# Variants of a nanobody against the methyltransferase RlmB

The starting design was a 116-residue nanobody (VHH) modelled against a patch of strands, loops and helices on RlmB, the bacterial 23S rRNA (guanosine(2251)-2'-O)-methyltransferase. All structures and binding effects here were computed, not measured.

Target sequence: MDVIYGVRPVVEALRGRRKVHEILDATGNREVERLAKERGVALRRVPRSRVARLVGGGAHQGVAARVGPYPYAALEEVLAERDAMVVVLDGVTDPRNLGAILRVADGAGASGVVIPKDRAAGVTPAAVKASAGASEHVPVARVTNLRRAVDRMKEAGLWVYAAEPGGETYAEVDLSGPVAVVLGSEGRGVRRLVREGCDGALSIPMLGAVSSLNVSVAAAVLLYESRRQRGWQTT

Starting nanobody: QLQLVESGGGLVQAGGSMRLSCAASGTLTIKMFGWHRQAPGKQRELVAKIKDKTTGYDDSVKGRFTISRDNTKNTVYLQMNSLKVEDTAVYYCAADVSGGREWDYWGQGTQVTVSS

Predicted starting complex, target first:
């Protein structure tokens, strides 16, 4: 049993796939109350201190929920769309970055996000909060071996690109068909074995003194370029 | 609708080079080309693919084979260098016109035999 917190995360969990067992509400939030009633989910009006004790330290906004475990998707579910747009994260360990990337993926209409089981942020309450609840809608696959997942994506017909310095300028590459973009850690980038599996590399031109972007910002640039090339309707 | 014809195959000594060509005829716009091969008793495998500016290669041929295309002639090439006996196979040209995940059209194949 897990705990998520914040108004948007709880609202999106109520709209999403995850089982919501109970809501603790210190605010009288009408949207939360309405959705809880519609979904038949128990809601308890409690003091703010009670929410704080349950959450332990997050920015809960006076609202929390007891939920089932996060329903990670199978890799094949993420790859199922004909024109799949997939984000692969190699070494992203900060749940705030994962949450922001999930929010970007939701906004751009991505098919899903692939993360490794080890040395990576999972979809924790902090990541859910940072995603504004987008994590409740975006498929997230957790894999044991990223290189094998990349190979599987290529077998499925996706073109796989690593984001790295020296790659092709992103706006000059065709990202309109089935594609995966691999984002690495800010220090090490995409690991060599994973990079070797990719079909190519993309770069975002950097014209100033600072040589890199935050990984979630890079995700936004690359995913929204892919969306621009595809058009703004989803099927 | 689209017809693919391979040429350039034949017999070559190990360490040698060979260039395969695949001409596409028809009215369809080709999104990407691929070269596949099938050795006796083995499954057909993708060897090289090309889309726009991006190329992809099977690990067994990286550094030895180069795929290229000439859009004005609607033709794709496979330059094969440092050939090995295990490169012996029937080589097939394939094209994707739909923009999906599968190769829509296939050639008849051309035999490449690498002798020791």
């Amino acid at each position: 049993m897990d705990v998520i917190y914040g108004v948007r995360p709880v609202v999106e969990a109520l709209r999403g796939r995850r089982k919501v067992h109970e809501i603790l509400d210190a605010t009288g939030n009408r949207e939360v109350e309405r959705l809880a009633k519609e979904r038949g989910v128990a809601l308890r009006r409690v003091p703010r201190s009670r929410v704080a004790r349950l959450v332990g330290g997050g920015a809960h906004q006076g609202v929390a929920a007891r939920v089932g475990p996060y329903p990670y998707a199978a890799l094949e579910e993420v790859l199922a769309e004909r024109d799949a747009m997939v984000v692969v994260l190699d070494g992203v360990t900060d749940p705030r970055n994962l949450g922001a990337i999930l929010r970007v993926a939701d906004g751009a209409g991505a098919s899903g996000v692939v993360i490794p089981k080890d040395r990576a942020a999972g979809v924790t309450p902090a990541a859910v909060k940072a995603s504004a609840g987008a994590s409740e809608h975006v498929p997230v696959a957790r894999v044991t071996n990223l290189r094998r997942a990349v190979d599987r994506m290529k077998e499925a017909g996706l073109w796989v690109y690593a984001a790295e310095p020296g790659g092709e300028t992103y706006a000059e590459v065709d990202l309109s068909g089935p594609v995966a973009v691999v984002l690495g850690s800010e220090g090490r980038g995409v690991r060599r074995l994973v990079r070797e599996g990719c079909d190519g590399a993309l770069s975002i031109p950097m014209l100033g003194a600072v040589s890199s972007l935050n990984v979630s910002v890079a995700a936004a640039v690359l995913l929204y370029e892919s969306r621009r090339q595809r058009g703004w309707q989803t099927t | 609708q689209l017809q693919l014809v391979e040429s350039g195959g034949g017999l070559v000594q190990a360490g040698g080079s060979m260039r395969l060509s695949c001409a596409a005829s028809g009215t369809l716009t080709i999104k990407m080309f691929g070269w596949h091969r099938q050795a006796p008793g083995k499954q057909r495998e993708l060897v090289a693919k090309i889309k726009d500016k991006t190329t992809g290669y099977d690990d067994s041929v990286k550094g030895r084979f180069t795929i290229s295309r000439d859009n004005t002639k609607n033709t794709v090439y496979l330059q094969m260098n440092s050939l090995k006996v295990e490169d012996t196979a029937v080589y097939y040209c394939a094209a994707d016109v739909s923009g999906g995940r599968e190769w829509d059209y296939w050639g008849q194949g051309t035999q490449v035999t690498v002798s020791s």

Numbering runs sequentially along each chain and follows no antibody scheme. The binder's Met32 (CDR1) and Lys49, Lys51 and Thr54 (CDR2) gathered around Trp159 on a target strand. Lys49 also formed a salt bridge with target Asp199, and Thr54 hydrogen-bonded to target Tyr161. In CDR3, Arg101 hydrogen-bonded to the target backbone at Leu79, Glu81 and Arg82, while framework residues Asp59 and Lys62 reached target Arg147 and Glu196, respectively.

Each mutant was made from, and compared with, the parent sequence, meaning the best design up to that point.

## p.Asp52Tyr

With p.Asp52Tyr engineered into CDR2, the binder was predicted to be a far looser partner. Asp52 had only grazed target Glu172, Val173 and Asp174, and the mutant could not be placed reliably. A bulky ring may have fitted poorly there, though such faint contacts did not establish a cause.

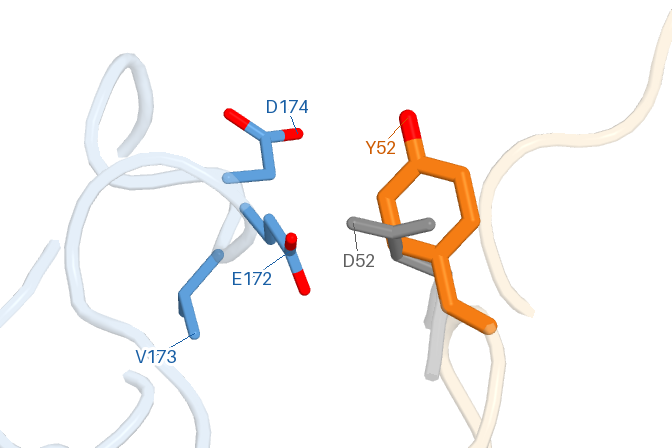
The p.Asp52Tyr site, with the old side chain in gray, the new one in orange and target Glu172, Val173 and Asp174 in blue. Each close-up shows one of several predicted models, with close polar atoms joined by dashes; only those that persist from model to model count as bonds in the text.

## p.Arg101Ser

The computed read on p.Arg101Ser was a probable large loss in affinity. Besides its hydrogen bonds to the target backbone, this CDR3 arginine had rested against target Ala156 and Pro178. Serine was presumably too short to span that site, and no dependable pose emerged.

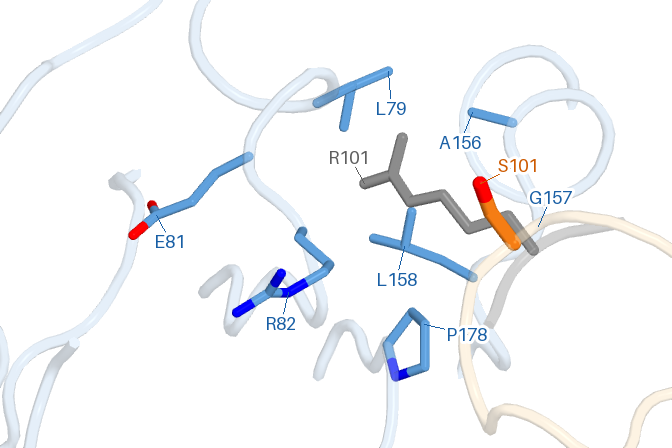
The p.Arg101Ser swap beside target Leu79, Glu81, Arg82, Ala156 and Pro178.

## p.Arg101Ala

Modelling suggested that, upon p.Arg101Ala, the binder lost much of its affinity. A methyl side chain could not replace arginine's hydrogen bonds to target Leu79, Glu81 and Arg82, which may explain why the mutant's placement was uncertain.

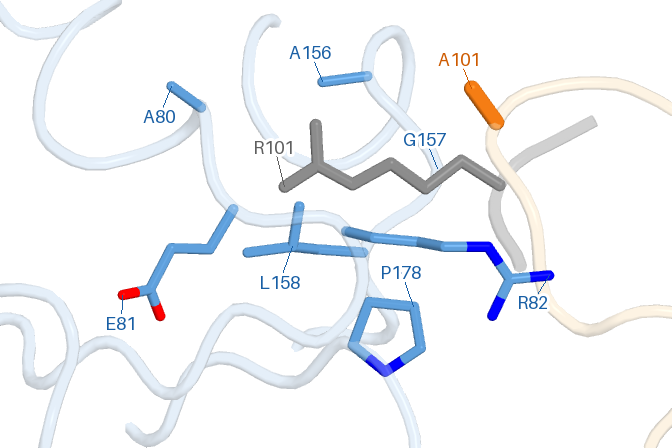
The p.Arg101Ala mutant laid onto the parent's pose, near target Glu81, Arg82, Ala156 and Pro178.

## p.Thr55Tyr

Given p.Thr55Tyr in CDR2, the mutant was expected to fall short of the parent sequence in binding. Thr55 had brushed target Trp159 and Asp199. Aromatic rings can stack with tryptophan, but no trustworthy pose supported such a pairing here.

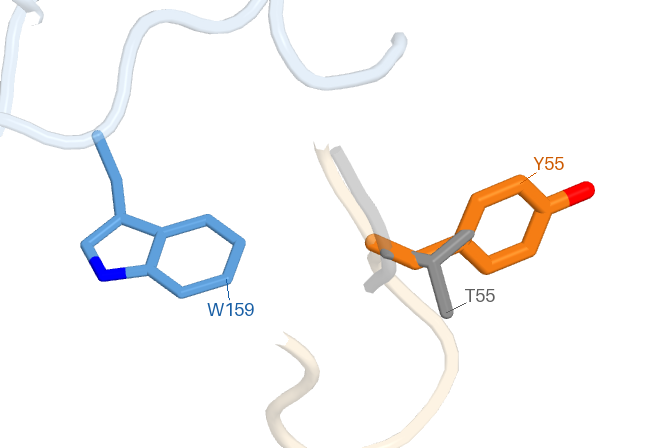
The p.Thr55Tyr swap beside target Trp159.

## p.Gly100Ala

With p.Gly100Ala built into CDR3, the target was predicted to find the binder a looser partner. Gly100 had skimmed target Arg82 and Pro178, and the mutant's position was unresolved. Glycine allows backbone angles that alanine disfavors, so the swap may have disturbed how the loop presented neighbouring Arg101.

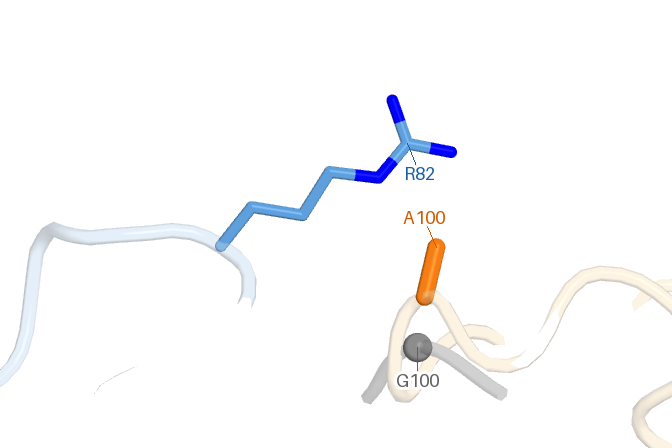
The p.Gly100Ala swap near target Arg82.

## p.Ile50Thr

For p.Ile50Thr in CDR2, the prediction was a probable gain in affinity. Both residues made only marginal contact with target Trp159, so the contacts did not explain the gain. The smaller, more polar threonine may have influenced how the binder's Lys49 and Lys51 sat. The swap was carried forward.

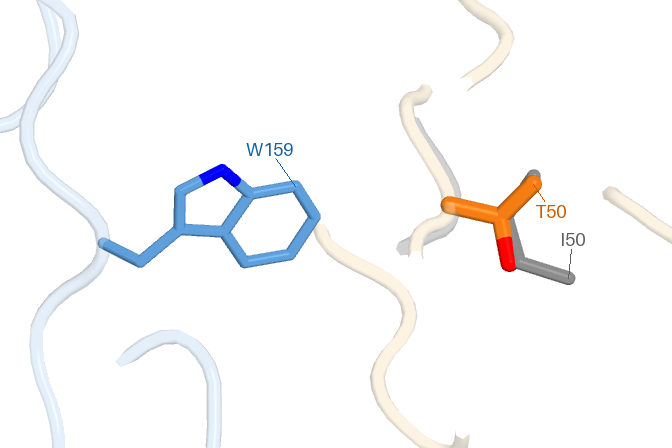
The p.Ile50Thr swap near target Trp159.

## p.Arg101Tyr

Upon p.Arg101Tyr, the binder's modelled affinity fell sharply. In the new parent, Arg101 had hydrogen-bonded to the backbone of target Leu79, Glu81, Arg82 and Ala156 and lain against Gly157 and Pro178. The mutant had no reliable placement. Tyrosine has length, but a rigid ring with one hydroxyl probably could not stand in for a flexible chain ending in several hydrogen-bond donors.

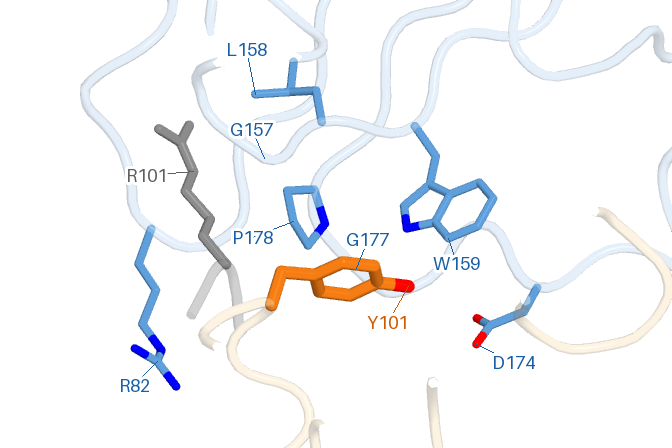
The p.Arg101Tyr mutant laid onto the parent's pose, near target Arg82, Gly157, Trp159 and Pro178.

## p.Thr55Trp

The p.Thr55Trp mutant was expected to fall far short of the parent sequence in binding. Threonine's light touch on target Trp159 and Asp199 gave way to an uncertain pose. Together with the tyrosine result, this suggested that broad aromatic rings fitted poorly at binder position 55.

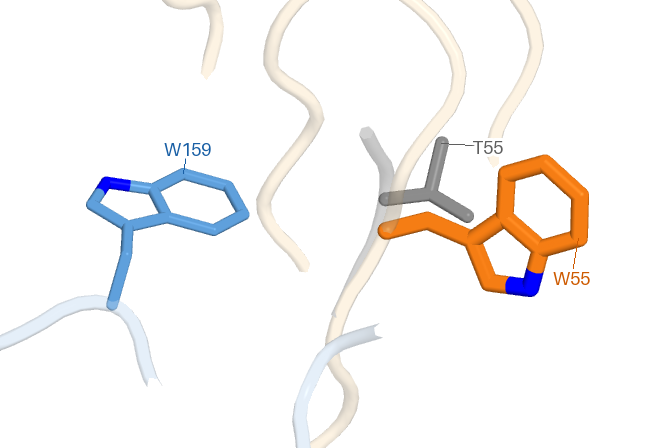
The p.Thr55Trp swap beside target Trp159.

## p.Thr55Lys

With p.Thr55Lys introduced, the binder was predicted to be a tighter partner. Threonine had grazed target Trp159 and Asp199, whereas lysine grazed only Asp199 and formed no salt bridge. A flexible, positive side chain may have suited this acidic neighbourhood through longer-range attraction. The parent sequence became p.Ile50Thr + p.Thr55Lys.

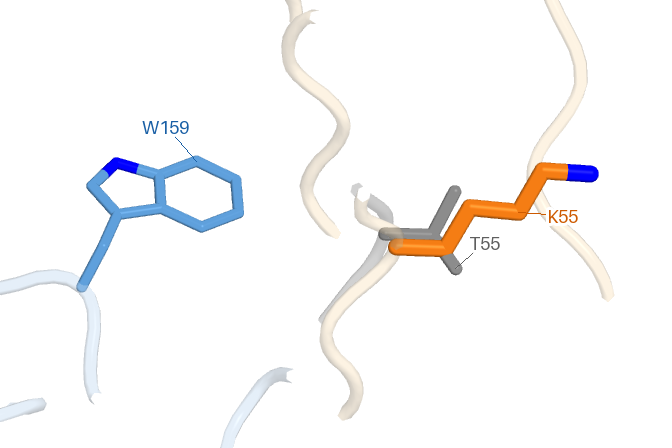
The p.Thr55Lys swap near target Trp159.

## p.Lys53Asp

The computed read on p.Lys53Asp in CDR2 was a probable steep loss in affinity. Lys53 had leaned on target Glu168 and formed salt bridges with both Glu168 and Glu172. Aspartate instead put a negative charge beside Glu168, and binder Asp52 now sat close to the like charge of target Asp174. Repulsion and the missing bridges likely outweighed a new hydrogen bond from binder Thr54 to target Glu168.

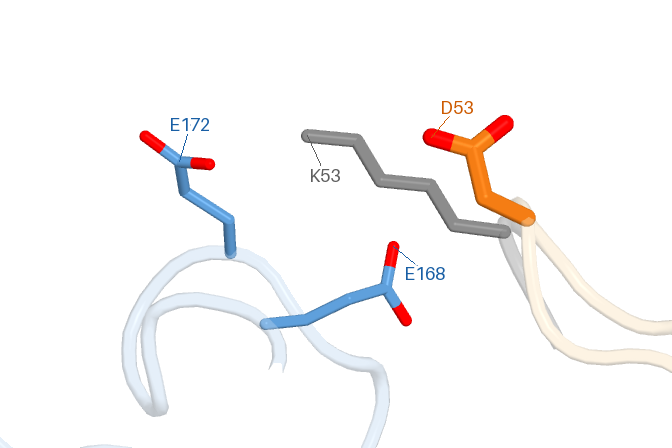
The p.Lys53Asp swap beside target Glu168 and Glu172.

## p.Lys31Phe

Modelling suggested that p.Lys31Phe in CDR1 cost the binder much of its affinity. Lys31 had only just reached target Ser176, and the mutant could not be positioned with confidence, so direct contacts explained little. Trading a positive charge for a hydrophobic ring may have been unfavorable near the polar target loop carrying Asp174.

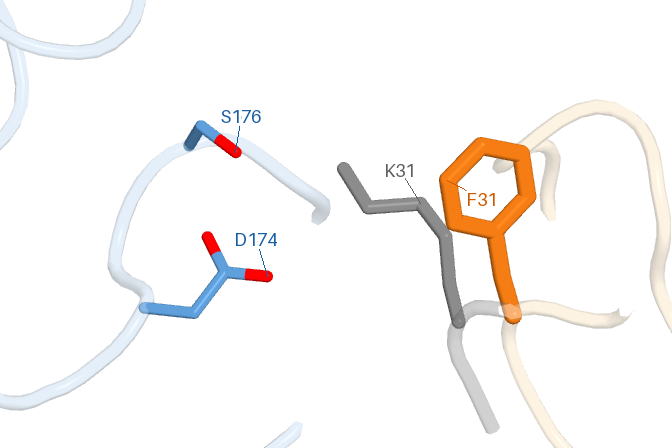
The p.Lys31Phe swap near target Asp174 and Ser176.

## p.Arg101Ser in the p.Ile50Thr + p.Thr55Lys background

Given p.Arg101Ser in this background, the mutant was again expected to bind far more weakly than the parent sequence. Arginine had hydrogen-bonded to the backbone of target Leu79, Glu81 and Ala156. Serine kept the contact with target Pro178, settled against Gly157 and bonded to its backbone. That local bond apparently could not make up for the lost reach.

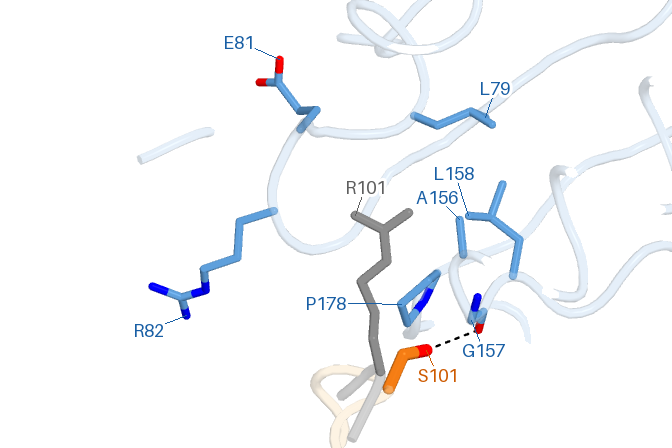
The p.Arg101Ser swap among target Leu79, Glu81, Ala156, Gly157 and Pro178.

## p.Asp52Arg

With p.Asp52Arg engineered in, the binder was predicted to be a much looser partner. In this parent, Asp52 had rested on target Asp174 and hydrogen-bonded to its backbone. Arginine kept the contact but not the bond. Binder Lys51 also came against Asp174, while binder Lys53 lost its salt bridge with target Glu172. As with tyrosine here, size may have been the problem, even though the charge looked complementary.

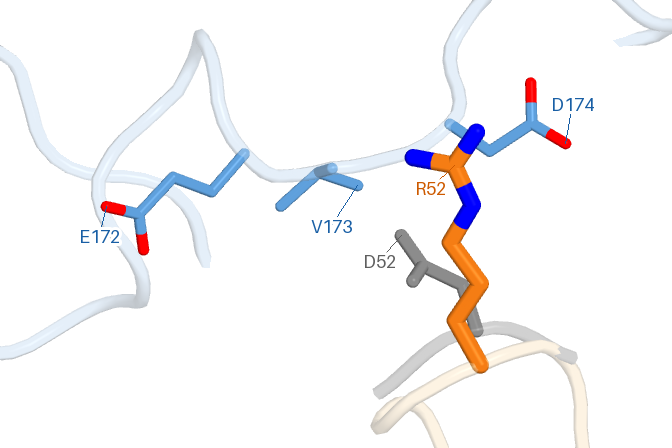
The p.Asp52Arg swap beside target Glu172, Val173 and Asp174.

## p.Thr54Phe

For p.Thr54Phe, the prediction was a probable loss in affinity. Thr54 had nestled against target Trp159, Tyr161 and Asp199, hydrogen-bonding to Tyr161. Phenylalanine spread across target Trp159, Tyr161, Glu168, Val173 and Gly200 but had no hydroxyl to offer. Binder Lys53 also lost its bridge to target Glu172, and binder Asp52 approached the negative charge of target Asp174. The broader packing seemed not to repay these polar costs.

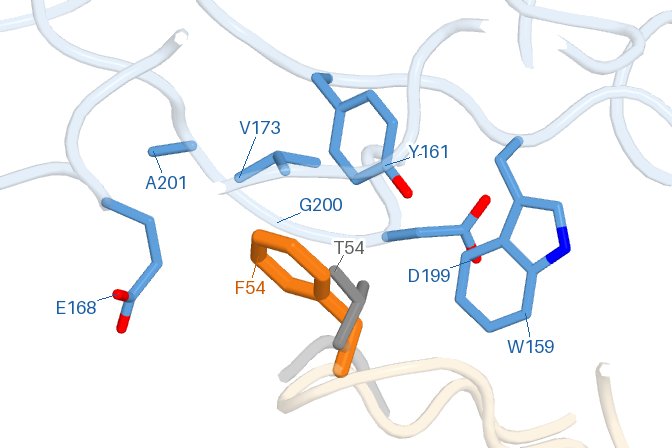
The p.Thr54Phe swap among target Trp159, Tyr161, Glu168, Val173, Asp199 and Gly200.

## p.Met32Ala

Modelling suggested that, upon p.Met32Ala, the binder gained affinity. Methionine had pressed against target Trp159, which alanine scarcely reached. Binder Thr54 switched its hydrogen bond from target Tyr161 to Glu168, and binder Lys53 lost its bridge to target Glu172, so that bridge was apparently dispensable. Removing bulk may have let CDR2 settle differently, although the contacts did not clearly explain the gain. The swap joined the parent sequence.

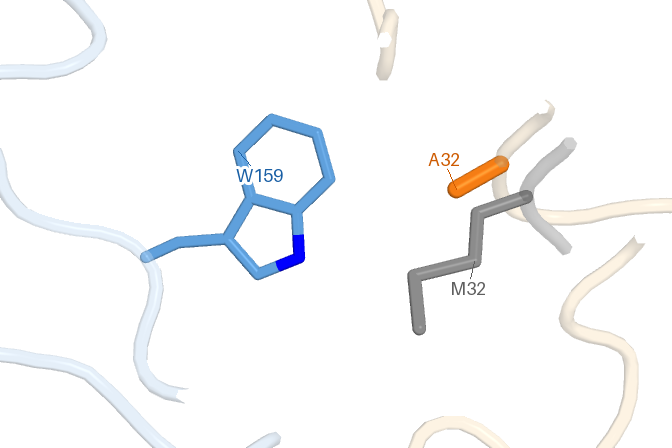
The p.Met32Ala swap beside target Trp159.

## p.Arg101Gln

Given p.Arg101Gln, the mutant was expected to roughly equal the parent sequence in binding. Arginine's bonds to the backbone of target Leu79, Glu81, Arg82 and Ala156 gave way to a different arrangement. Glutamine lay along target Gly157, Leu158 and Trp159, made a backbone-to-backbone hydrogen bond with Gly157, and bonded to Asp199 and the Leu158 backbone.

Elsewhere, binder Lys31 and Lys51 gained hydrogen bonds to target Ser176 and Tyr161, respectively, while the framework links to target Arg147 and Glu196 disappeared. A flexible polar side chain thus seemed able to support a shifted pose in which gains and losses balanced. The parent kept Arg101.

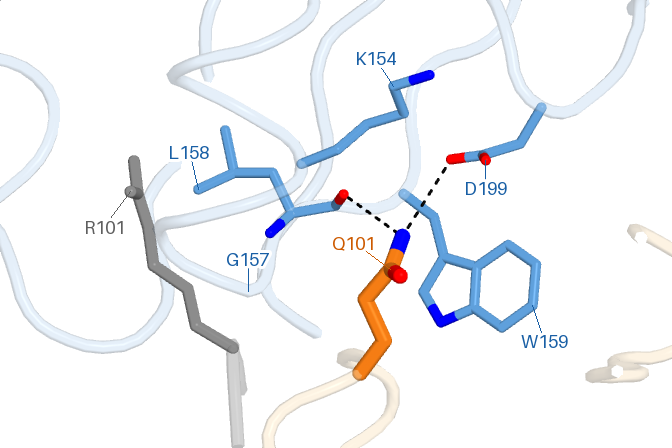
The p.Arg101Gln swap, with the parent laid onto the mutant's pose, near target Gly157, Leu158, Trp159 and Asp199.

## p.Lys51Thr

With p.Lys51Thr in CDR2, the target was predicted to find the binder a far looser partner. Lys51 had lain against target Trp159 and hydrogen-bonded to the backbone of target Asp174. Short, branched threonine probably could not do both jobs, and the mutant yielded no dependable pose.

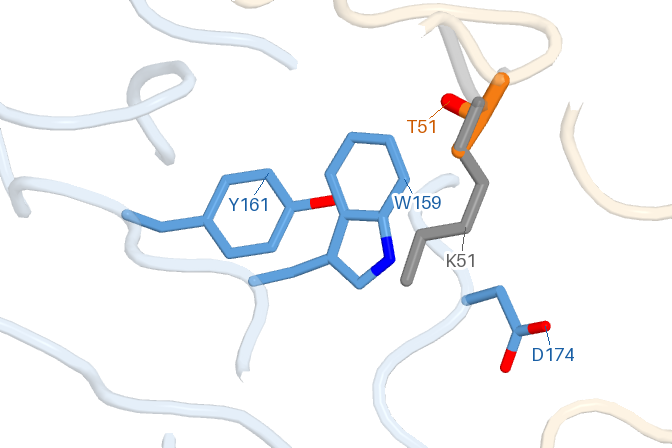
The p.Lys51Thr mutant laid onto the parent's pose, near target Trp159, Tyr161 and Asp174.

## p.Met32Ala + p.Ile50Thr + p.Thr55Lys

The top-ranked design was p.Met32Ala + p.Ile50Thr + p.Thr55Lys. It was predicted to bind far better than the starting nanobody, and its interface was modelled with confidence. None of the three new side chains was a main contact, which suggested that they helped indirectly.

Final nanobody: QLQLVESGGGLVQAGGSMRLSCAASGTLTIKAFGWHRQAPGKQRELVAKTKDKTKGYDDSVKGRFTISRDNTKNTVYLQMNSLKVEDTAVYYCAADVSGGREWDYWGQGTQVTVSS

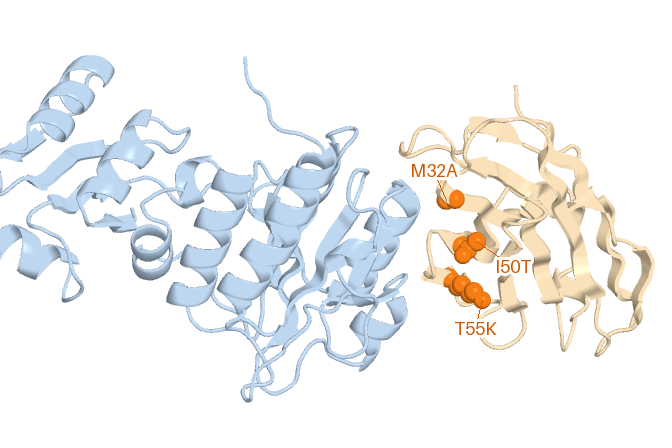
The whole final complex, with the target in pale blue, the binder in pale orange and the side chains of p.Met32Ala + p.Ile50Thr + p.Thr55Lys as orange spheres.

## What the predictions favored against RlmB

The predictions favored a largely polar, lysine-rich binder surface around target Trp159 and its acidic neighbours. Binder Lys49, Lys51 and Thr54 lay against that ring while bonding to target Asp199, the Asp174 backbone and Glu168, respectively. Binder Lys31 paired with target Asp174, and binder Lys53 rested on target Glu168. Lysine was preferred to the alternative tried at each of binder positions 31, 51 and 53, and compact polar residues were preferred at 52 and 54. Framework Asp59 and Lys62 added links to target Arg147 and Glu196, though they, like Lys49, were never varied.

Binder position 101 called for a long, flexible hydrogen-bond donor: arginine to reach the target backbone at Leu79, Glu81, Arg82 and Ala156, or glutamine, which did about as well through other contacts. Beside the main contacts, the models favored alanine at 32, threonine at 50 and lysine at 55, with glycine retained at 100.

The predictions argued against aromatic swaps at binder positions 31, 52, 54, 55 and 101, short side chains at 51 and 101, and charge reversal at either 52 or 53.